# Side-chain changes in a minibinder against ribonuclease HII

A surface rich in lysine and arginine poses a problem of competition with water. A binder must pay to strip solvent from every charge it covers, and recover that cost through salt bridges, hydrogen bonds and nonpolar packing. The site considered here, on ribonuclease HII from an unclassified Campylobacter, mixes such basic residues with carboxylates, aromatic rings and glycine-containing loops.

The target sequence, possibly a single domain of the protein, is: MIGIDEAGRGAFAGPLVLAACKLKININELNDSKKLSAKKRENLYEIIKQNSDYLVVFVDNEYIDLNGIRAAYQKALGEIIEHFEKDELLFDGNTDYGMGIKTLINADEIEPCVMAASILAKVSRDNFMANLDDNLYDYKSHKGYGTKTHIEAIKIHGLSLLHRRSFCAKYSR

The 75-residue minibinder starts as: MVDLEVLEVENFGDYLAAYVRIKDGKKGVVILAANYDPEKGKYYFKLEEASDSVSELYTDEEILEAFEYYEKKLN

Predicted structure:
């Protein structure tokens, strides 16, 4: 079984990130989603990478603006399907975006490989957002999501090259 | 039991931004997706993000417990 999950779907800035993960070993901490924390995710991230066959796919904000969010999911899922056996895939949620893969609501709470994929996507995206050279929008604090402080920064400084204009252009006026 | 106070909630459609106060008066933000479970016929929150001030002190379950009242109001 190969788990798939995403991070950054609703953000005003930054990429959509999907990850797929096939675990080579049993990682006990992945069986108890209730005890996850940001620190535990960071520790598990390296363990998962060392003990799985995985793929992390970034779809940038420009692609999302040009093609829409559905097409961004299809692009990332297409790359995952090229890498893994399609009938072994399980995508967290209620839609496969027409790609012909299995889905399960709350799969990240049920299947350790989906929880592993969620950690890979989340931590990869958080690292991307935290490493931006940014003194205008404070991406580290909100990871690109629309908050009062992010919207205030948009009103003052306009949109950056990382903003999803189709999601948030109305706030730049 | 969780020492996390919800000060304000702002609805952005696909997600909610919740502004919170933790112990010692520090402030933070929590991003929640409001998802629908068709089997239960109910909306539920899923944690998308939390600022470092929140995520360093609480697990995902502890954060979500602070929003049980607002989650019930979705239904």

All structures are models, and every statement about binding rests on a prediction of the interface rather than a measurement. Each trial alters the binder and is compared with the reference, the best design up to that point.

## Glu39→Lys

Glu39→Lys leaves computed binding essentially unchanged. Neither side chain makes a stable contact with the target from this loop, which probably explains the indifference to charge reversal. The starting design remains the reference.

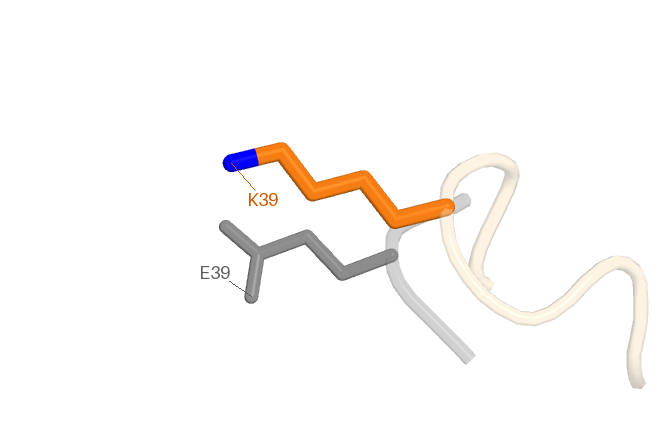
Glu39→Lys with the old binder overlaid on the new pose, the old side chain gray and the new orange; target residues, blue in the close-ups, are too distant to appear. Only one of the repeated predictions is pictured each time, with dashes for its possible hydrogen bonds; some don't hold up in repeat predictions, and the text doesn't count them.

## Phe12→Lys/Ser51→Glu

With Phe12→Lys/Ser51→Glu, the modelled interface deteriorates. The binder's loop residue Phe12 packs against target Gly146 and Ile151, whereas lysine only grazes this region. Position 51 brushes target Ser141 as either serine or glutamate, and a backbone hydrogen bond between binder Asp60 and target Leu36 disappears. Lost aromatic packing is a plausible cause, though this trial cannot separate the changes. Both are dropped.

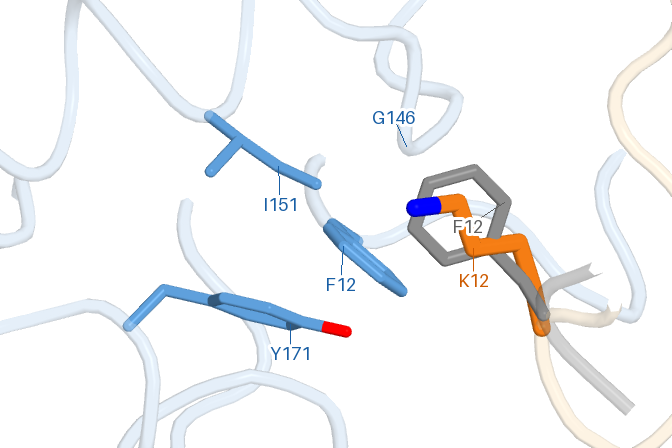
Phe12→Lys beside target Phe12, Gly146, Ile151 and Tyr171.

## Glu8→Ile

Glu8→Ile is predicted to impair binding severely. Glu8, on the binder's first strand, forms a salt bridge with target Lys148, which a hydrocarbon side chain cannot do. The variant yields no reliable pose, so the importance of that pairing is an inference. Glutamate stays.

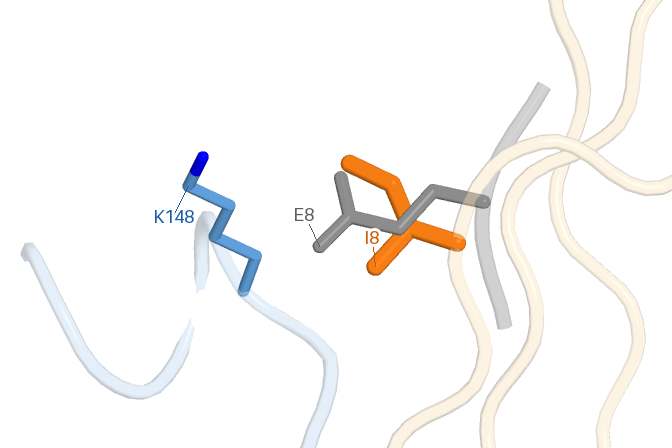
Glu8→Ile with target Lys148.

## Glu49→His/Ser51→Glu

Predicted affinity rises with Glu49→His/Ser51→Glu. On the binder's fourth strand, Glu49 pairs with target Lys122 but also lies near the like charge of Asp126. Histidine hydrogen-bonds to Lys122 and the backbone of target Ser141, keeps the packing on Lys143 and Tyr145, and adds packing on His142. Binder Glu51 now hydrogen-bonds to Ser141 too, while binder Tyr15 shifts toward target Arg9 and Gly10.

Relief of repulsion and the new bonds may both contribute, but the credit belongs to the pair, which is carried into the new reference.

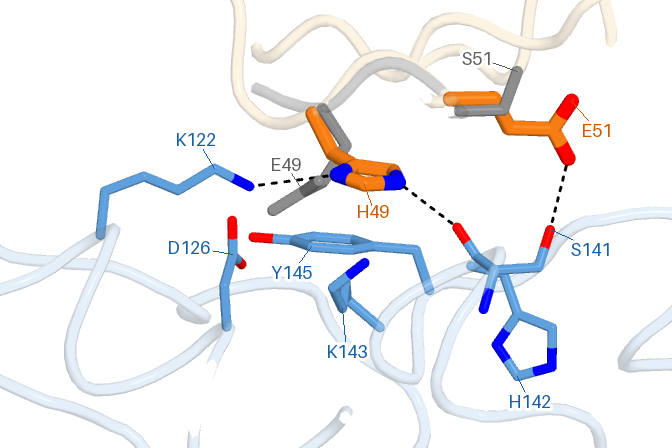
Glu49→His/Ser51→Glu among target Lys122, Asp126, Ser141, His142, Lys143 and Tyr145.

## Phe12→Lys

Made alone, Phe12→Lys scores below the reference. The binder's ring rests against the target's own Phe12 and Ile151, while lysine makes only glancing contacts. A salt bridge gained between binder Glu10 and target Lys148 does not compensate. This nonpolar patch appears to suit a ring better than a flexible, charged chain, and phenylalanine is retained.

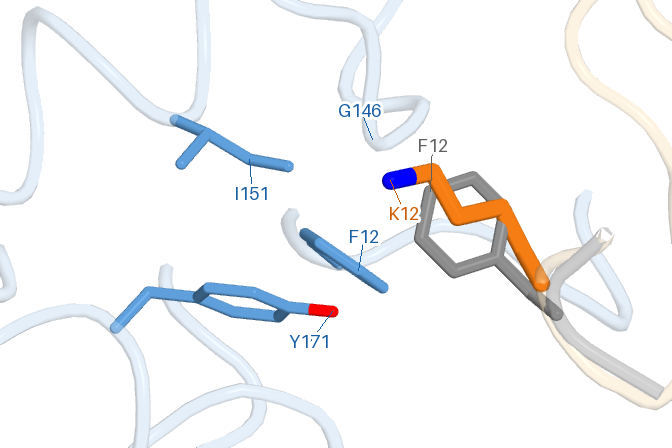
Phe12→Lys near target Phe12, Gly146, Ile151 and Tyr171.

## Tyr19→Trp

Computed binding goes down sharply with Tyr19→Trp. From the binder's second strand, Tyr19 packs on target Lys148 and hydrogen-bonds to its backbone. Tryptophan, larger and lacking the hydroxyl, scarcely engages that lysine. Aromatic character alone therefore seems insufficient, and the change is rejected.

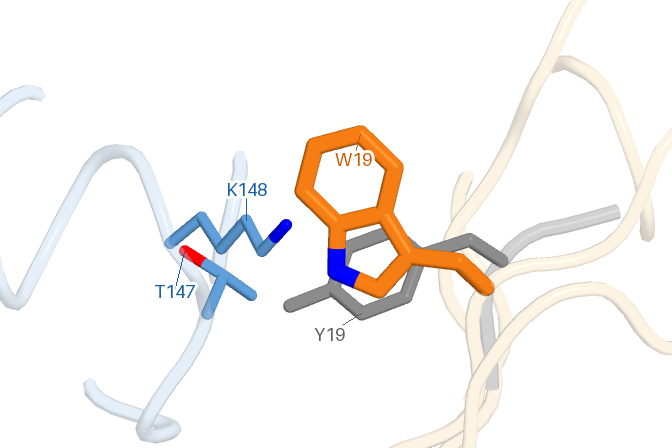
Tyr19→Trp with target Thr147 and Lys148.

## Asp14→Glu/Glu48→Asp

Asp14→Glu/Glu48→Asp is predicted to impair binding. Both changes preserve charge but alter reach. In its loop, Asp14 has no persistent partner, and glutamate merely skims target Arg9. On the fourth strand, Asp48 keeps the contacts of Glu48 with target Lys122 and Tyr145.

The losses lie elsewhere, notably the hydrogen bonds from binder His49 and Glu51 to target Ser141. Shortening residue 48 may disturb its neighbors, but neither change is isolated, and neither is kept.

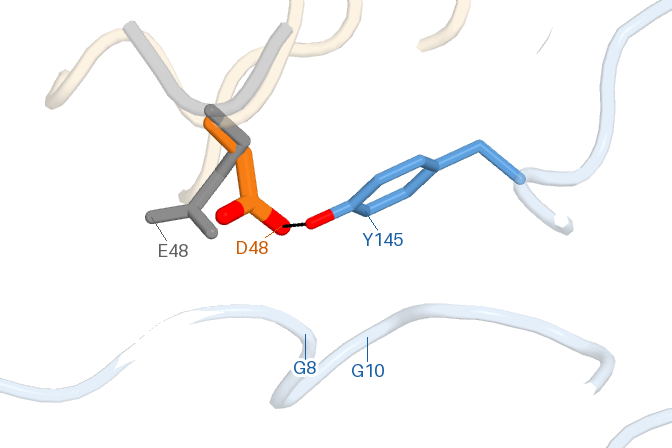
Glu48→Asp with target Gly8, Gly10 and Tyr145.

## Ile31→Lys

The modelled interface deteriorates greatly with Ile31→Lys. Ile31, on the binder's third strand, packs against the ring of target Tyr145. Lysine would bring a charge needing solvation into this nonpolar contact, although the model gives no dependable pose in which to check that explanation. The reference stands.

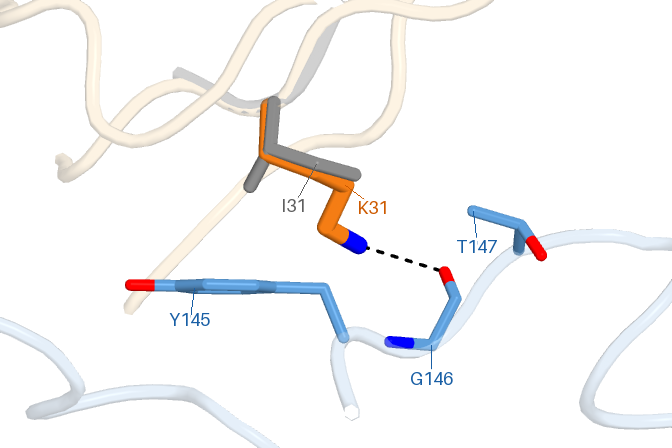
Ile31→Lys with target Tyr145, Gly146 and Thr147.

## Ala17→Val

Ala17→Val is predicted to improve binding. Alanine, on the binder's second strand, hardly reaches target Gly146, whereas valine packs on Thr147. Its extra methyl groups probably fill spare room, and β-branched residues also suit strands. Elsewhere, binder Lys46 exchanges target Asp92 for Glu109 as a salt-bridge partner and gains a hydrogen bond to Asn106. Val17 joins the reference.

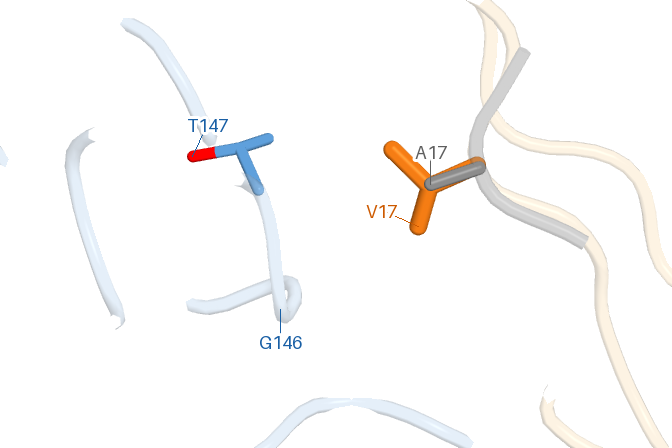
Ala17→Val with target Gly146 and Thr147.

## Phe12→Glu/Tyr19→Asn

Predicted affinity falls steeply with Phe12→Glu/Tyr19→Asn. Binder Phe12 touches the target only lightly in this reference, and its replacement gains a hydrogen bond to target Tyr171. Asn19, however, loses both the packing and the backbone hydrogen bond that tyrosine makes with target Lys148. The contacts point toward position 19 without establishing each change's share, and the pair is discarded.

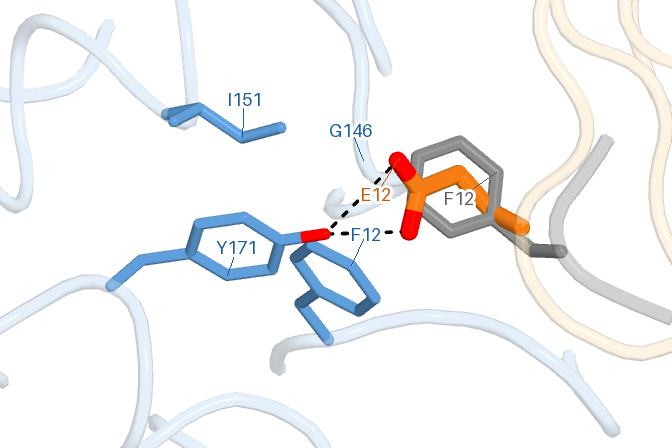
Phe12→Glu with target Phe12, Gly146, Ile151 and Tyr171.

## Tyr19→Asn

Tyr19→Asn alone also scores far below the reference, so it is sufficient for a large loss. Asparagine can form hydrogen bonds but is apparently too short to reach target Lys148. Packing of binder Glu10 on Lys148 and of binder Val17 on target Thr147 is lost as well. Taken with the tryptophan result, this suggests a need for tyrosine's combination of ring, length and hydroxyl. Tyr19 stays.

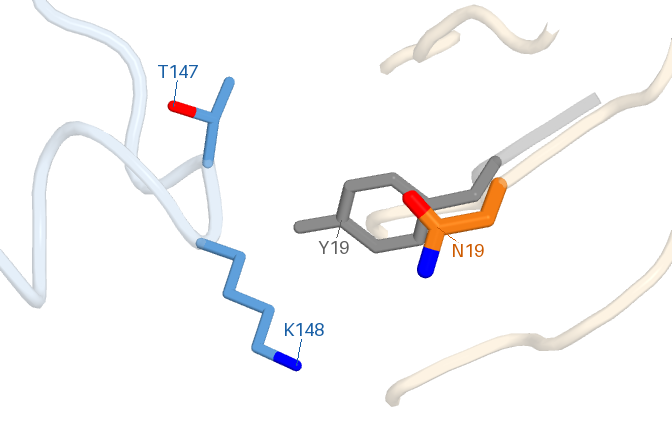
Tyr19→Asn with target Thr147 and Lys148.

## Leu47→Tyr

Computed binding goes up with Leu47→Tyr. Leucine at this fourth-strand position has no lasting target contact, and tyrosine only just meets target Arg41. Aromatic rings can interact favorably with arginine, but so slight a contact does not explain the gain. The variant becomes the reference.

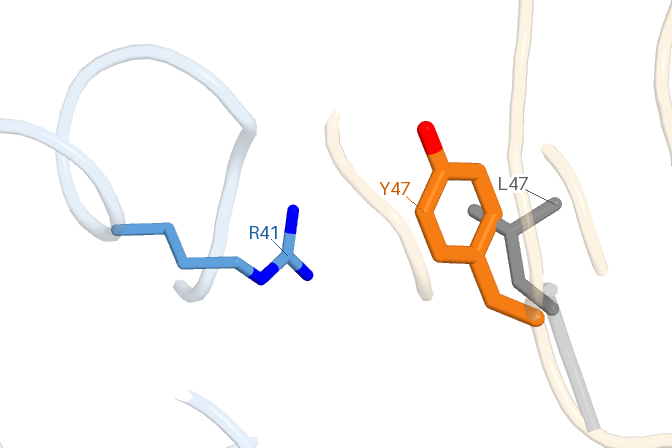
Leu47→Tyr with target Arg41.

## Glu8→Tyr/Ile31→Phe

Glu8→Tyr/Ile31→Phe scores below the reference. Phe31 keeps the packing on target Tyr145 and extends it to Gly146 and Thr147, but Tyr8 gives up the salt bridge with target Lys148 and finds no substitute. Binder Val17 loses its contact with Thr147, and binder Tyr19 its hold on Lys148, despite new bonds elsewhere to target Arg9 and Asp5.

The missing carboxylate, crowding by the larger ring, or both could be responsible. Neither change is carried forward.

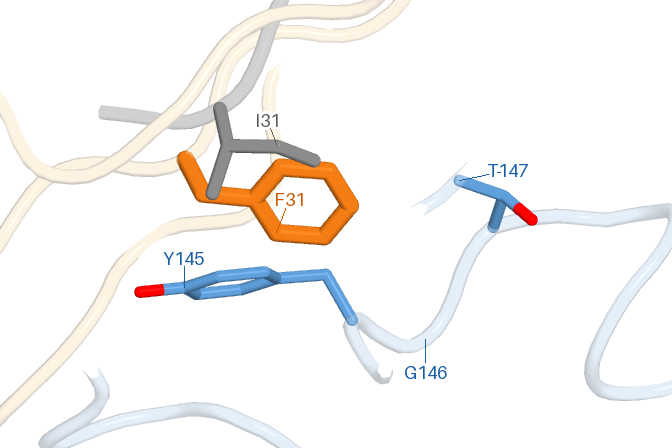
Ile31→Phe with target Tyr145, Gly146 and Thr147.

## Asp37→Trp

Predicted affinity holds about level with Asp37→Trp. At this third-strand position both residues pack on target Ile105, and the much larger indole acquires no additional partner. The added nonpolar surface seems to go unused, and the reference keeps aspartate.

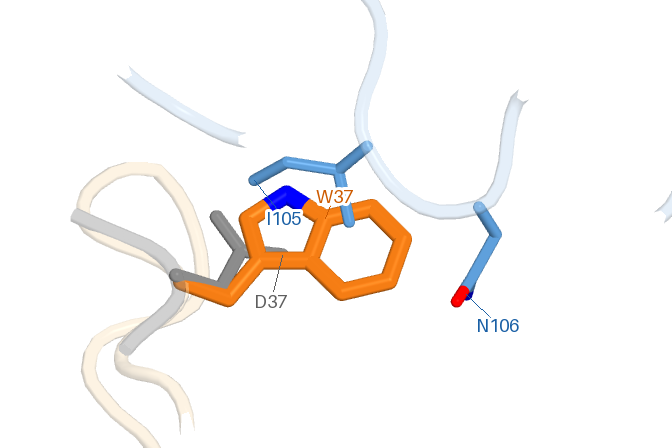
Asp37→Trp with target Ile105 and Asn106.

## Ile31→Arg

Ile31→Arg sends computed binding far down. Like lysine, arginine replaces the isoleucine that packs on target Tyr145, and the complex has no trustworthy pose. Since phenylalanine preserves that packing, positive charge seems a likelier obstacle than size alone. Ile31 is retained.

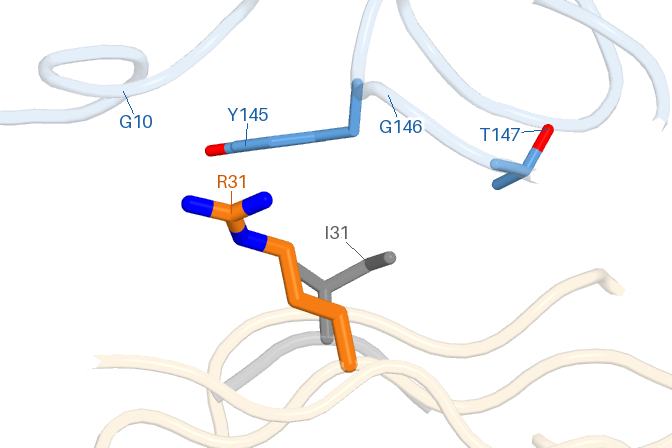
Ile31→Arg with target Gly10, Tyr145, Gly146 and Thr147.

## His49→Glu

The modelled interface deteriorates when His49→Glu restores the original residue. Glutamate forms salt bridges with target Lys122 and Lys143, but again approaches Asp126 and gives up the packing on His142 and the bond to the Ser141 backbone. Binder Glu51 also loses its hydrogen bond to Ser141.

This isolates a benefit of histidine with Glu51 present, and suggests that a largely neutral polar ring suits these mixed charges better than a carboxylate. His49 stays.

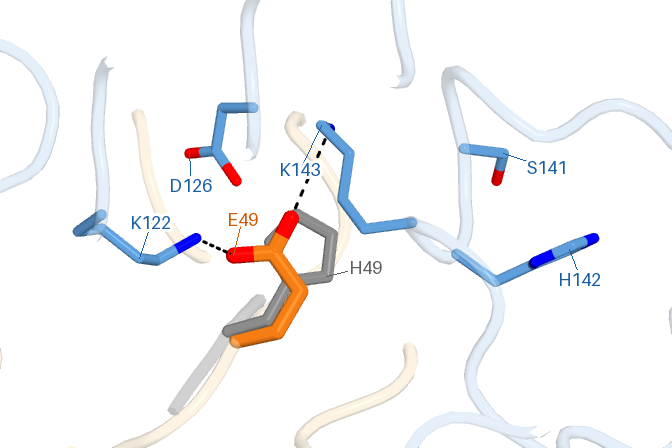
His49→Glu among target Lys122, Asp126, Ser141, His142 and Lys143.

## What the target asks of a binder

The best design carries Ala17→Val/Leu47→Tyr/Glu49→His/Ser51→Glu, and its confidently modelled interface scores far above that of the start.

Its sequence is: MVDLEVLEVENFGDYLVAYVRIKDGKKGVVILAANYDPEKGKYYFKYEHAEDSVSELYTDEEILEAFEYYEKKLN

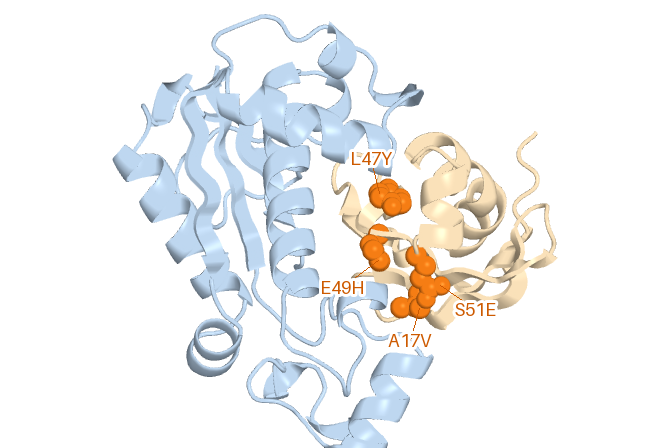
The final complex, with the target pale blue, the binder pale orange and the side chains that differ from the start as orange spheres.

Around target Tyr145 to Lys148, the predictions favor a binder carboxylate at position 8 to pair with Lys148, and tyrosine at 19 to pack on that lysine and bond to its backbone. They favor compact nonpolar residues beside these, with Val17 against target Thr147 and Ile31 against target Tyr145, and phenylalanine over lysine at binder position 12.

Near target Lys122 and Ser141, the preferred binder residue is His49, accompanied by Glu51, whose separate benefit is not established. Binder Tyr47 is also favored, for unclear reasons. Salt bridges from binder Lys46 to target Asp108 and Glu109, and from binder Asp60 to target Arg41, extend the interface but are not tested directly.

The predictions argue against positive charge at binder position 31, loss of the acid at 8, tryptophan or asparagine at 19, and glutamate at 49, where it lies close to target Asp126. Added bulk at 37 and charge reversal at 39 bring no computed advantage.